# Antibody Fv designs against Spirochaetaceae HPr

The target is the phosphotransferase system phosphocarrier protein HPr from Spirochaetaceae.

Target sequence: MREKTITLTNPKGIHARPSAMILKTAENYQSSIQLIKEGEVADAGDIMAILSLGAMHGDEITIRADGPDEDAAIEHLLEVFARRFDDD

Starting Fv, with heavy (HC) and light (LC) chains each numbered sequentially: VH: QVQLVQSGAEVKKPGSSVKVSCKASGGSISDLGVSWVRQAPGQGLEWMGGISPLLGSTNYAQKFQGRVTITADESTSTAYMELSSLRSEDTAVYYCARDDFGIFGNRIIFGYDLDIWGQGTTVTVSS VL: QSALTQPASVSASPGQSITISCTGTSSDIGYGNFVSWYQQHPGKAPKLLIFDVNNRASGVSHRFSGSKSGNTASLTISGLQAEDEADYYCASVNSDARNVFGTGTKVTVL

The two are predicted to dock like this:
């Protein structure tokens, strides 16, 4: 299992498009992937759970991956967050 | 950058139907919601409905329930809005917009976060 | 379901501030925090300014701000500029999860 905590930098936070990008990124991996905000846990395979986090600019999000490809999954998701979901 | 390009202007007779297309370029509609908004000449904006192809979900404004059908074709990155039983008061510019939809409880919220708009399609209904 | 009520027009001189009201009911504006604001120049598609009551859309000037109290939302434009002359629409999601637009406000820069 691997975890990484980041702070959201995209202005909108996690709305429909960022949630879809997280979901599609997570679908590439066999590992179990979760997003955690203030103790609330969302499975990255469940877009309604991701949206329900209500994550906004400046919130801390922990990305947890557990499985055979957990390192690749974490690195890919960190890149998606760092690019602010291509929200240019 | 994502752009939404709509089909061209249409002139229709009362009682007929119109189907307006909205093609996404520079991206895919499978990651997004699409809402349809119309504007009659000299009038305000009016939300007609929205679709999320990702969630397989559609919702319509009560006023248009039964007359509007909103669909999406992911293979062509195109959304459609079909309005039937046309009347003269349906004369308007019809916009599609990318819908960065949200949720409240267990319900999808369309129409409040429309961040990219098509150019509009003028539909004229006259006898 | 009725459109949200906005003043028909507001005018002010360059550099002044204006506030546009958007009044609904406990079933829409008062129901949740799904208030948005759009700017529309003549002959053009609307542009999103504000979502979730007070959050600016990407690339929108800090001169635009939003707020809400009870059943009324407000858009404030500070430091009014000539290019702010446009129509402005509020929108809210009602308790039936359906969008409702406001009646629209024409802003004139004197």

All structures and binding effects described here were predicted by computation rather than measured.

Design 1. LC N55->P changed CDR-L2 of the starting Fv, which had no reliable pose from which to read contacts. The mutation was computed to be neutral. Proline restricts a loop's backbone, but the binding mode remained unresolved, and the starting Fv stayed the running best.

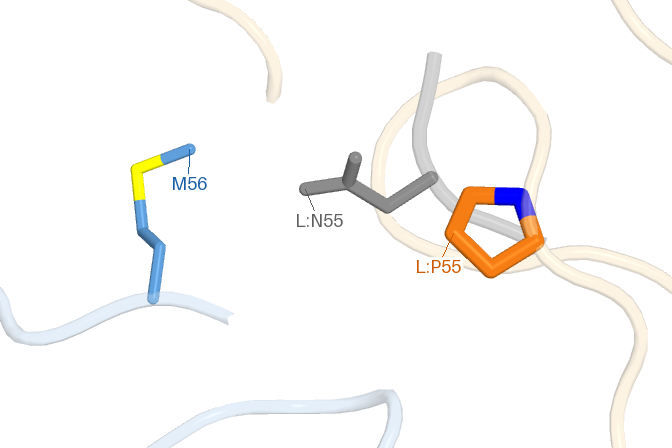
LC N55->P near target M56, with the old side chain in gray, the new one in orange and target residues in blue. Throughout, dashed lines are the polar contacts of just the one model drawn; the text counts only contacts that most of the models share.

Design 2. HC D100->Y replaced a CDR-H3 acid, its partners still unknown, with an aromatic ring. This was computed to be unfavorable and was dropped. With neither version reliably placed, contacts could not show whether lost charge or added bulk was responsible.

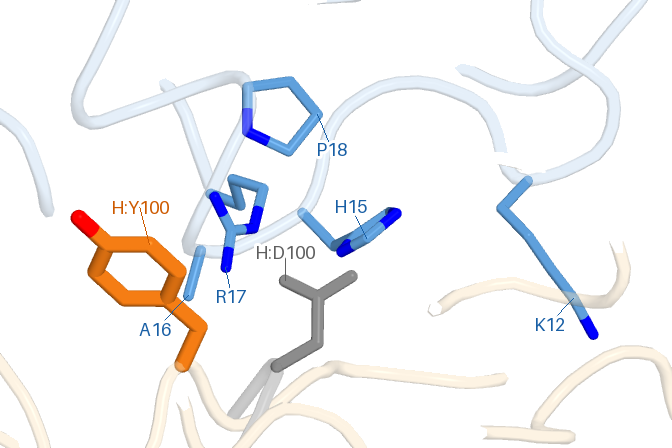
HC D100->Y with target K12, H15, A16, R17 and P18.

Design 3. HC I103->V + LC F51->M shortened a CDR-H3 side chain and made a framework aromatic into a flexible one, neither having established contacts. The pair was computed to be favorable and became the running best. A credible pose emerged, with HC V103 against target M48, L51 and S52, and LC M51 against target K12. Smaller or more pliable hydrophobic groups may have let the surfaces meet, though neither mutation was tested alone.

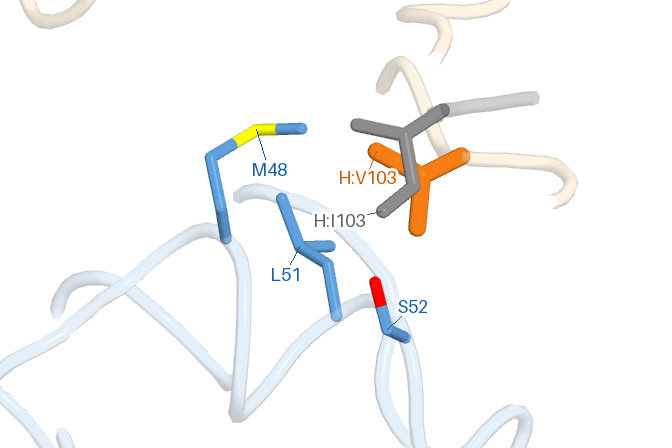
HC I103->V with target M48, L51 and S52.

Design 4. HC D115->I + LC S58->T altered a CDR-H3 aspartate that formed a salt bridge with target K12 and a CDR-L2 serine that touched and hydrogen-bonded to target D88. The computed effect was strongly unfavorable, so design 3 was retained. The pose became uncertain. Isoleucine cannot pair with lysine, and threonine's extra methyl may have crowded its site, but their shares could not be separated.

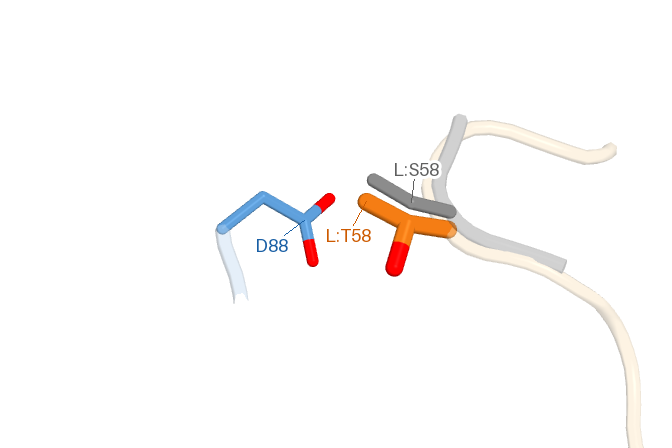
LC S58->T with target D88, the variant overlaid on the earlier design's pose.

Design 5. In HC D100->E + LC S58->V, the serine was again the one bonded to target D88. HC D100 formed a salt bridge with target K12, lay against target H15 with a backbone hydrogen bond, and bonded to the backbone of target A16 and R17. Together the mutations were computed to be unfavorable and were discarded. No dependable pose remained. Glutamate's extra length may have misplaced the carboxylate, while valine lacked the serine's hydroxyl; either could account for the result.

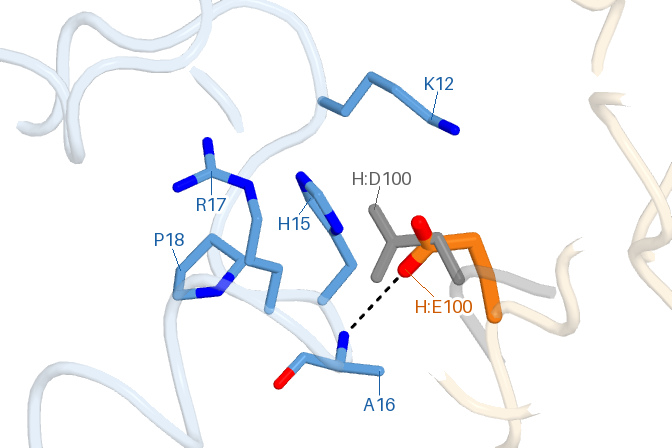
HC D100->E with target K12, H15, A16, R17 and P18.

Design 6. HC D113->I replaced a CDR-H3 acid that paired with target K12 and hydrogen-bonded to target H15. It was computed to be unfavorable, leaving design 3 in place. The Fv could no longer be positioned reliably, probably because a hydrocarbon side chain could supply neither polar interaction.

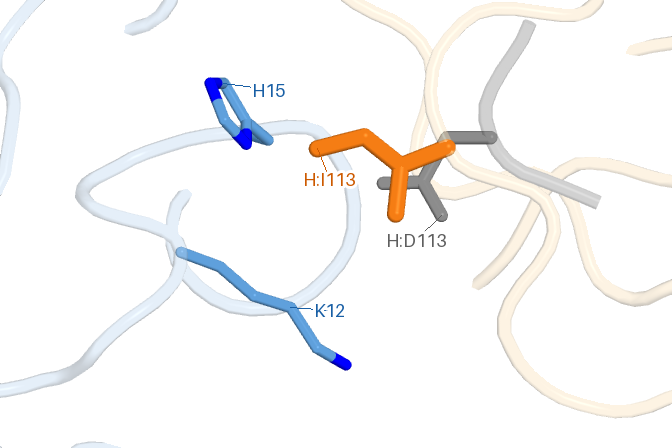
HC D113->I with target K12 and H15.

Design 7. LC N55->I changed the CDR-L2 asparagine, which in design 3 hydrogen-bonded to the backbone of target P11. The mutation was computed to be favorable and joined the running best. LC I55 only grazed target P11 and K12. Elsewhere, LC S58 gained a hydrogen bond to the target D88 backbone, and HC D100 stopped packing against target H15. A small shift in the loop may have helped, but these contacts did not clearly explain the gain.

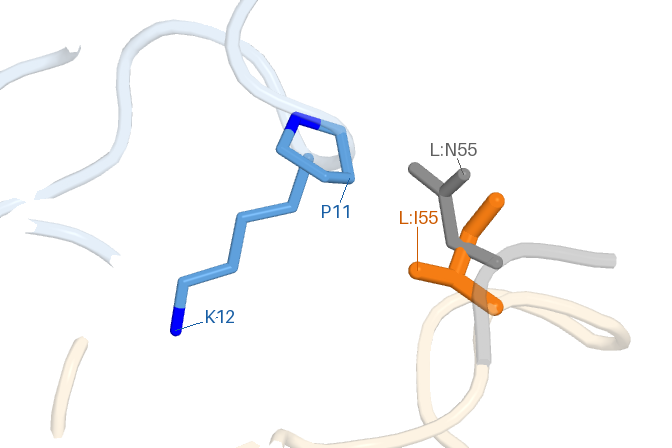
LC N55->I with target P11 and K12.

Design 8. HC L55->W enlarged a CDR-H2 leucine that rested on target I47 and M48. The change was computed to be strongly unfavorable and was not kept. The binding mode became unclear, suggesting that this hydrophobic patch suited leucine's shape and could not accommodate a rigid indole.

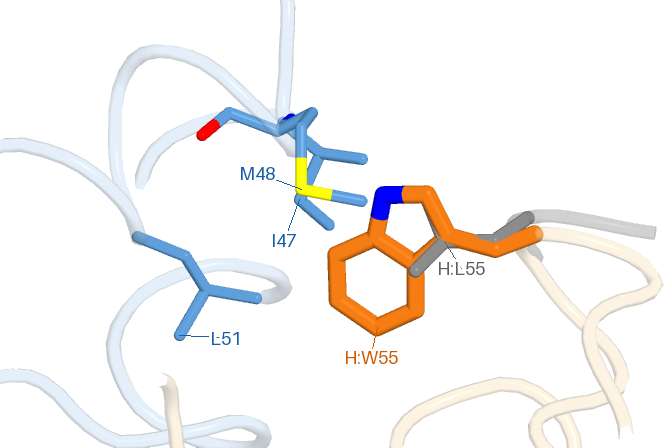
HC L55->W with target I47, M48 and L51.

Design 9. HC G105->E added an acidic side chain where CDR-H3 just brushed target S52. Predicted binding was essentially unchanged, and design 7 remained the running best. The glutamate found no consistent partner and probably faced solvent.

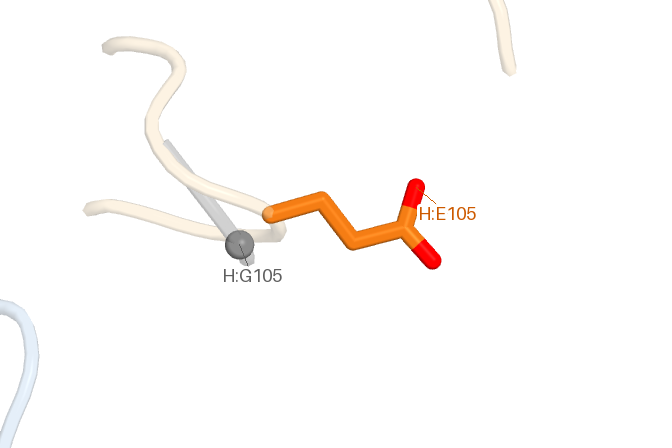
HC G105->E, with no target residue near enough to draw.

Design 10. HC I108->L + HC D115->R changed CDR-H3 residues that now made only light contact with target M48 and K12, respectively. Computed to be highly unfavorable, the pair was set aside. No trustworthy pose was found. Placing arginine near a target lysine was a plausible cause, although the altered branching at HC 108 could also have contributed.

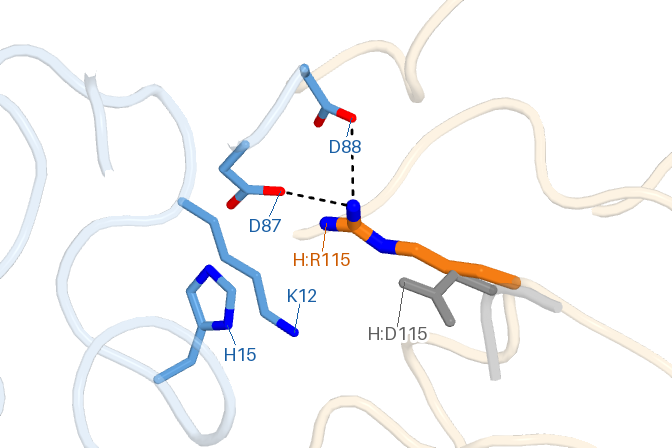
HC D115->R with target K12, H15, D87 and D88.

Design 11. HC D31->L + HC N106->D replaced a CDR-H1 acid that touched target A20 and formed a salt bridge with target K24, along with a CDR-H3 asparagine that skimmed target M48. The combination was computed to be unfavorable and was not carried forward. HC L31 still lay against target K24, and HC D106 still skimmed target M48. The lost charge pair was the likelier cause, though a new acid beside methionine may also have been costly.

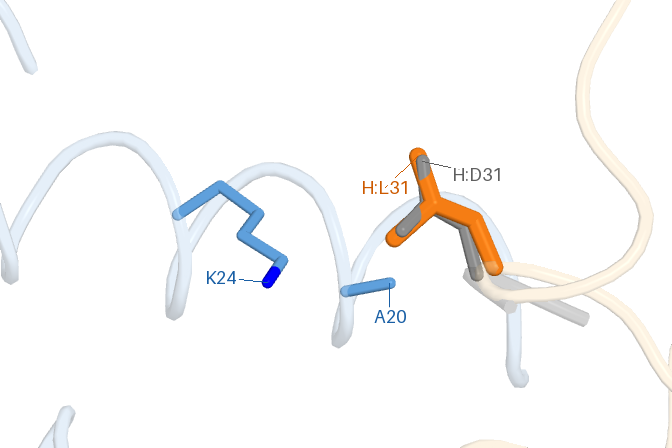
HC D31->L with target A20 and K24.

Design 12. HC F101->L removed a CDR-H3 ring at a residue that packed against target A16 and shared a backbone hydrogen bond with it. The computed outcome was strongly unfavorable, and design 7 stood. The pose was no longer well defined. Leucine has the same backbone groups, so the ring probably provided packing that held the loop in position.

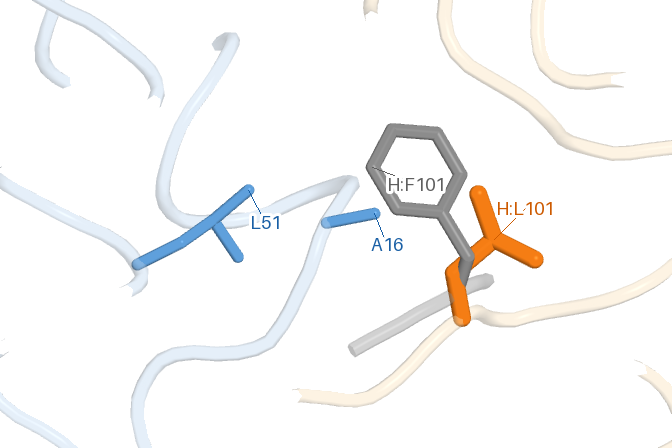
HC F101->L with target A16 and L51.

Design 13. HC R98->V removed a positive charge at the base of CDR-H3 that sat close to the likewise positive target R17. It was computed to be unfavorable and was dropped. HC V98 made no lasting target contact, and HC D31 switched its salt bridge from target K24 to R17. HC L32 lost contact with target R17, while HC D100 lost its bridge to target K12 and lay near the acidic target D87. The arginine may have organized the surrounding loops, outweighing any repulsion.

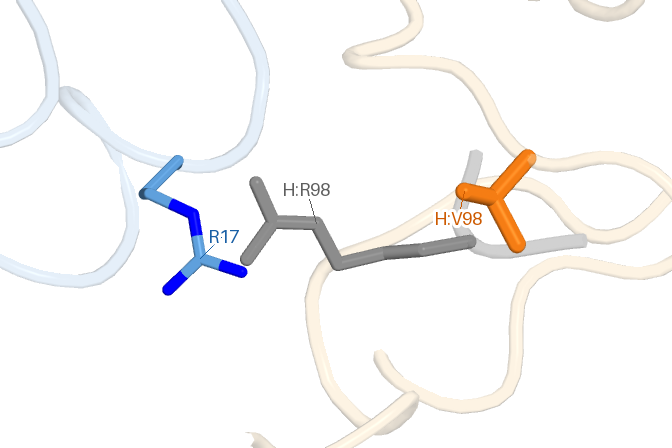
HC R98->V with target R17.

Design 14. HC D99->F put an aromatic ring at a CDR-H3 position with no consistent target contact. This was computed to be highly unfavorable, so the aspartate was kept. The pose became unreliable. Target contacts offered no explanation, but the aspartate may have supported the loop's own shape.

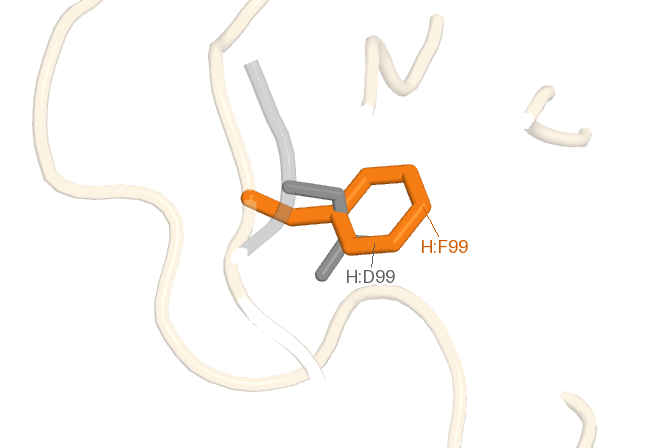
HC D99->F, with no target residue near enough to draw.

Design 15. HC L32->A trimmed a CDR-H1 leucine that pressed against target A16 and R17. The mutation was computed to be strongly favorable and gave a new running best. Alanine kept the contact with target R17. HC S30 gained a hydrogen bond to target K24, HC D100 packed against target R17, and HC I108 settled onto target M48, although HC L54 left target I47. Removing bulk probably let the neighboring loops sit closer to the target's helices.

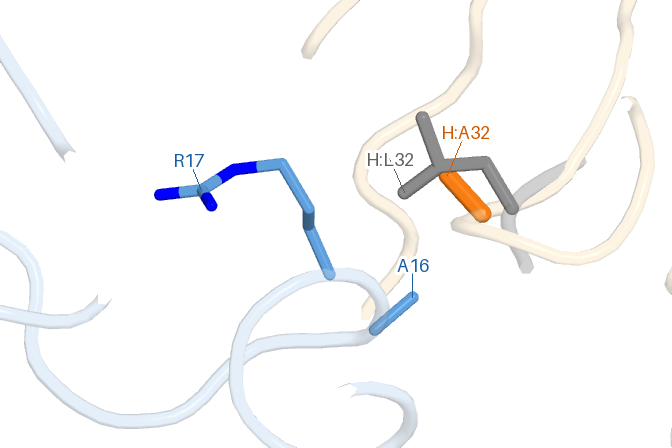
HC L32->A with target A16 and R17.

Design 16. HC G105->N added an amide at the CDR-H3 glycine, which by now had no regular target contact. The computed effect was neutral, and design 15 was retained. Asparagine found no stable partner either, while contact with target I47 passed from HC L55 to HC L54. As in design 9, the position appeared to be exposed and tolerant.

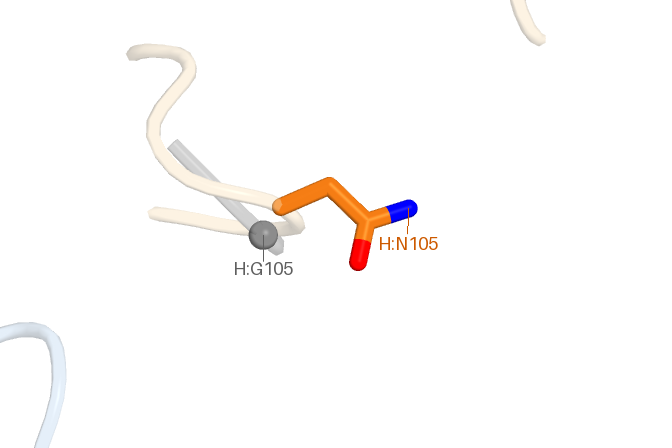
HC G105->N, with no target residue near enough to draw.

Design 17. HC L55->P replaced the CDR-H2 leucine lying on target I47 and M48. It was computed to be strongly unfavorable and was discarded. No reliable pose survived. Proline has less reach and may have distorted the loop; together with design 8, this suggested a need for both the right size and a suitable backbone shape.

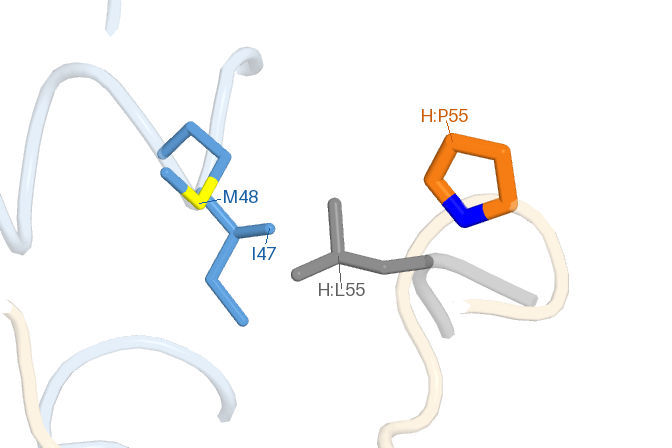
HC L55->P with target I47 and M48, the variant overlaid on the earlier design's pose.

Design 15 was the best overall, carrying HC L32->A + HC I103->V + LC F51->M + LC N55->I. Its predicted binding was far better than that of the starting Fv, and its interface was modelled with confidence.

Final sequence: VH: QVQLVQSGAEVKKPGSSVKVSCKASGGSISDAGVSWVRQAPGQGLEWMGGISPLLGSTNYAQKFQGRVTITADESTSTAYMELSSLRSEDTAVYYCARDDFGVFGNRIIFGYDLDIWGQGTTVTVSS VL: QSALTQPASVSASPGQSITISCTGTSSDIGYGNFVSWYQQHPGKAPKLLIMDVNIRASGVSHRFSGSKSGNTASLTISGLQAEDEADYYCASVNSDARNVFGTGTKVTVL

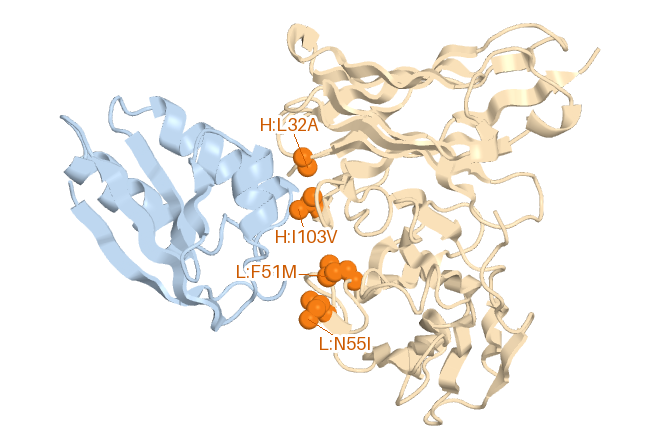
The final complex, with the target in pale blue, the Fv in pale orange and side chains that differ from the start as orange spheres.

The predictions favored acidic side chains facing the target's K12 and H15 loop. HC D100 and D113 both paired with target K12, and HC D100 also bonded to the target backbone at A16 and R17. HC Y112 lay against target H15, while the hydrophobic LC M51 and I55 flanked target K12. At target K24, the favored partners were a hydroxyl and an acid, HC S30 and D31.

On the target's helices, the predictions favored closely fitted hydrophobic groups: HC F101 on target A16 and L51, HC V103 on target L51, HC I108 on target M48, HC L55 on target I47 and M48, and HC L54 on target A20. Beside target R17, a small side chain at HC 32 was preferred.

The changes to avoid, by these predictions, were hydrophobic replacements for the interface acids, tryptophan or proline at HC 55, and loss of the HC F101 ring. HC R98 and D99 were best left alone despite making no attractive target contact. HC D115 and LC S58 also seemed worth keeping, though they were only changed alongside other residues. Polar side chains at HC 105 were tolerated but brought no predicted gain.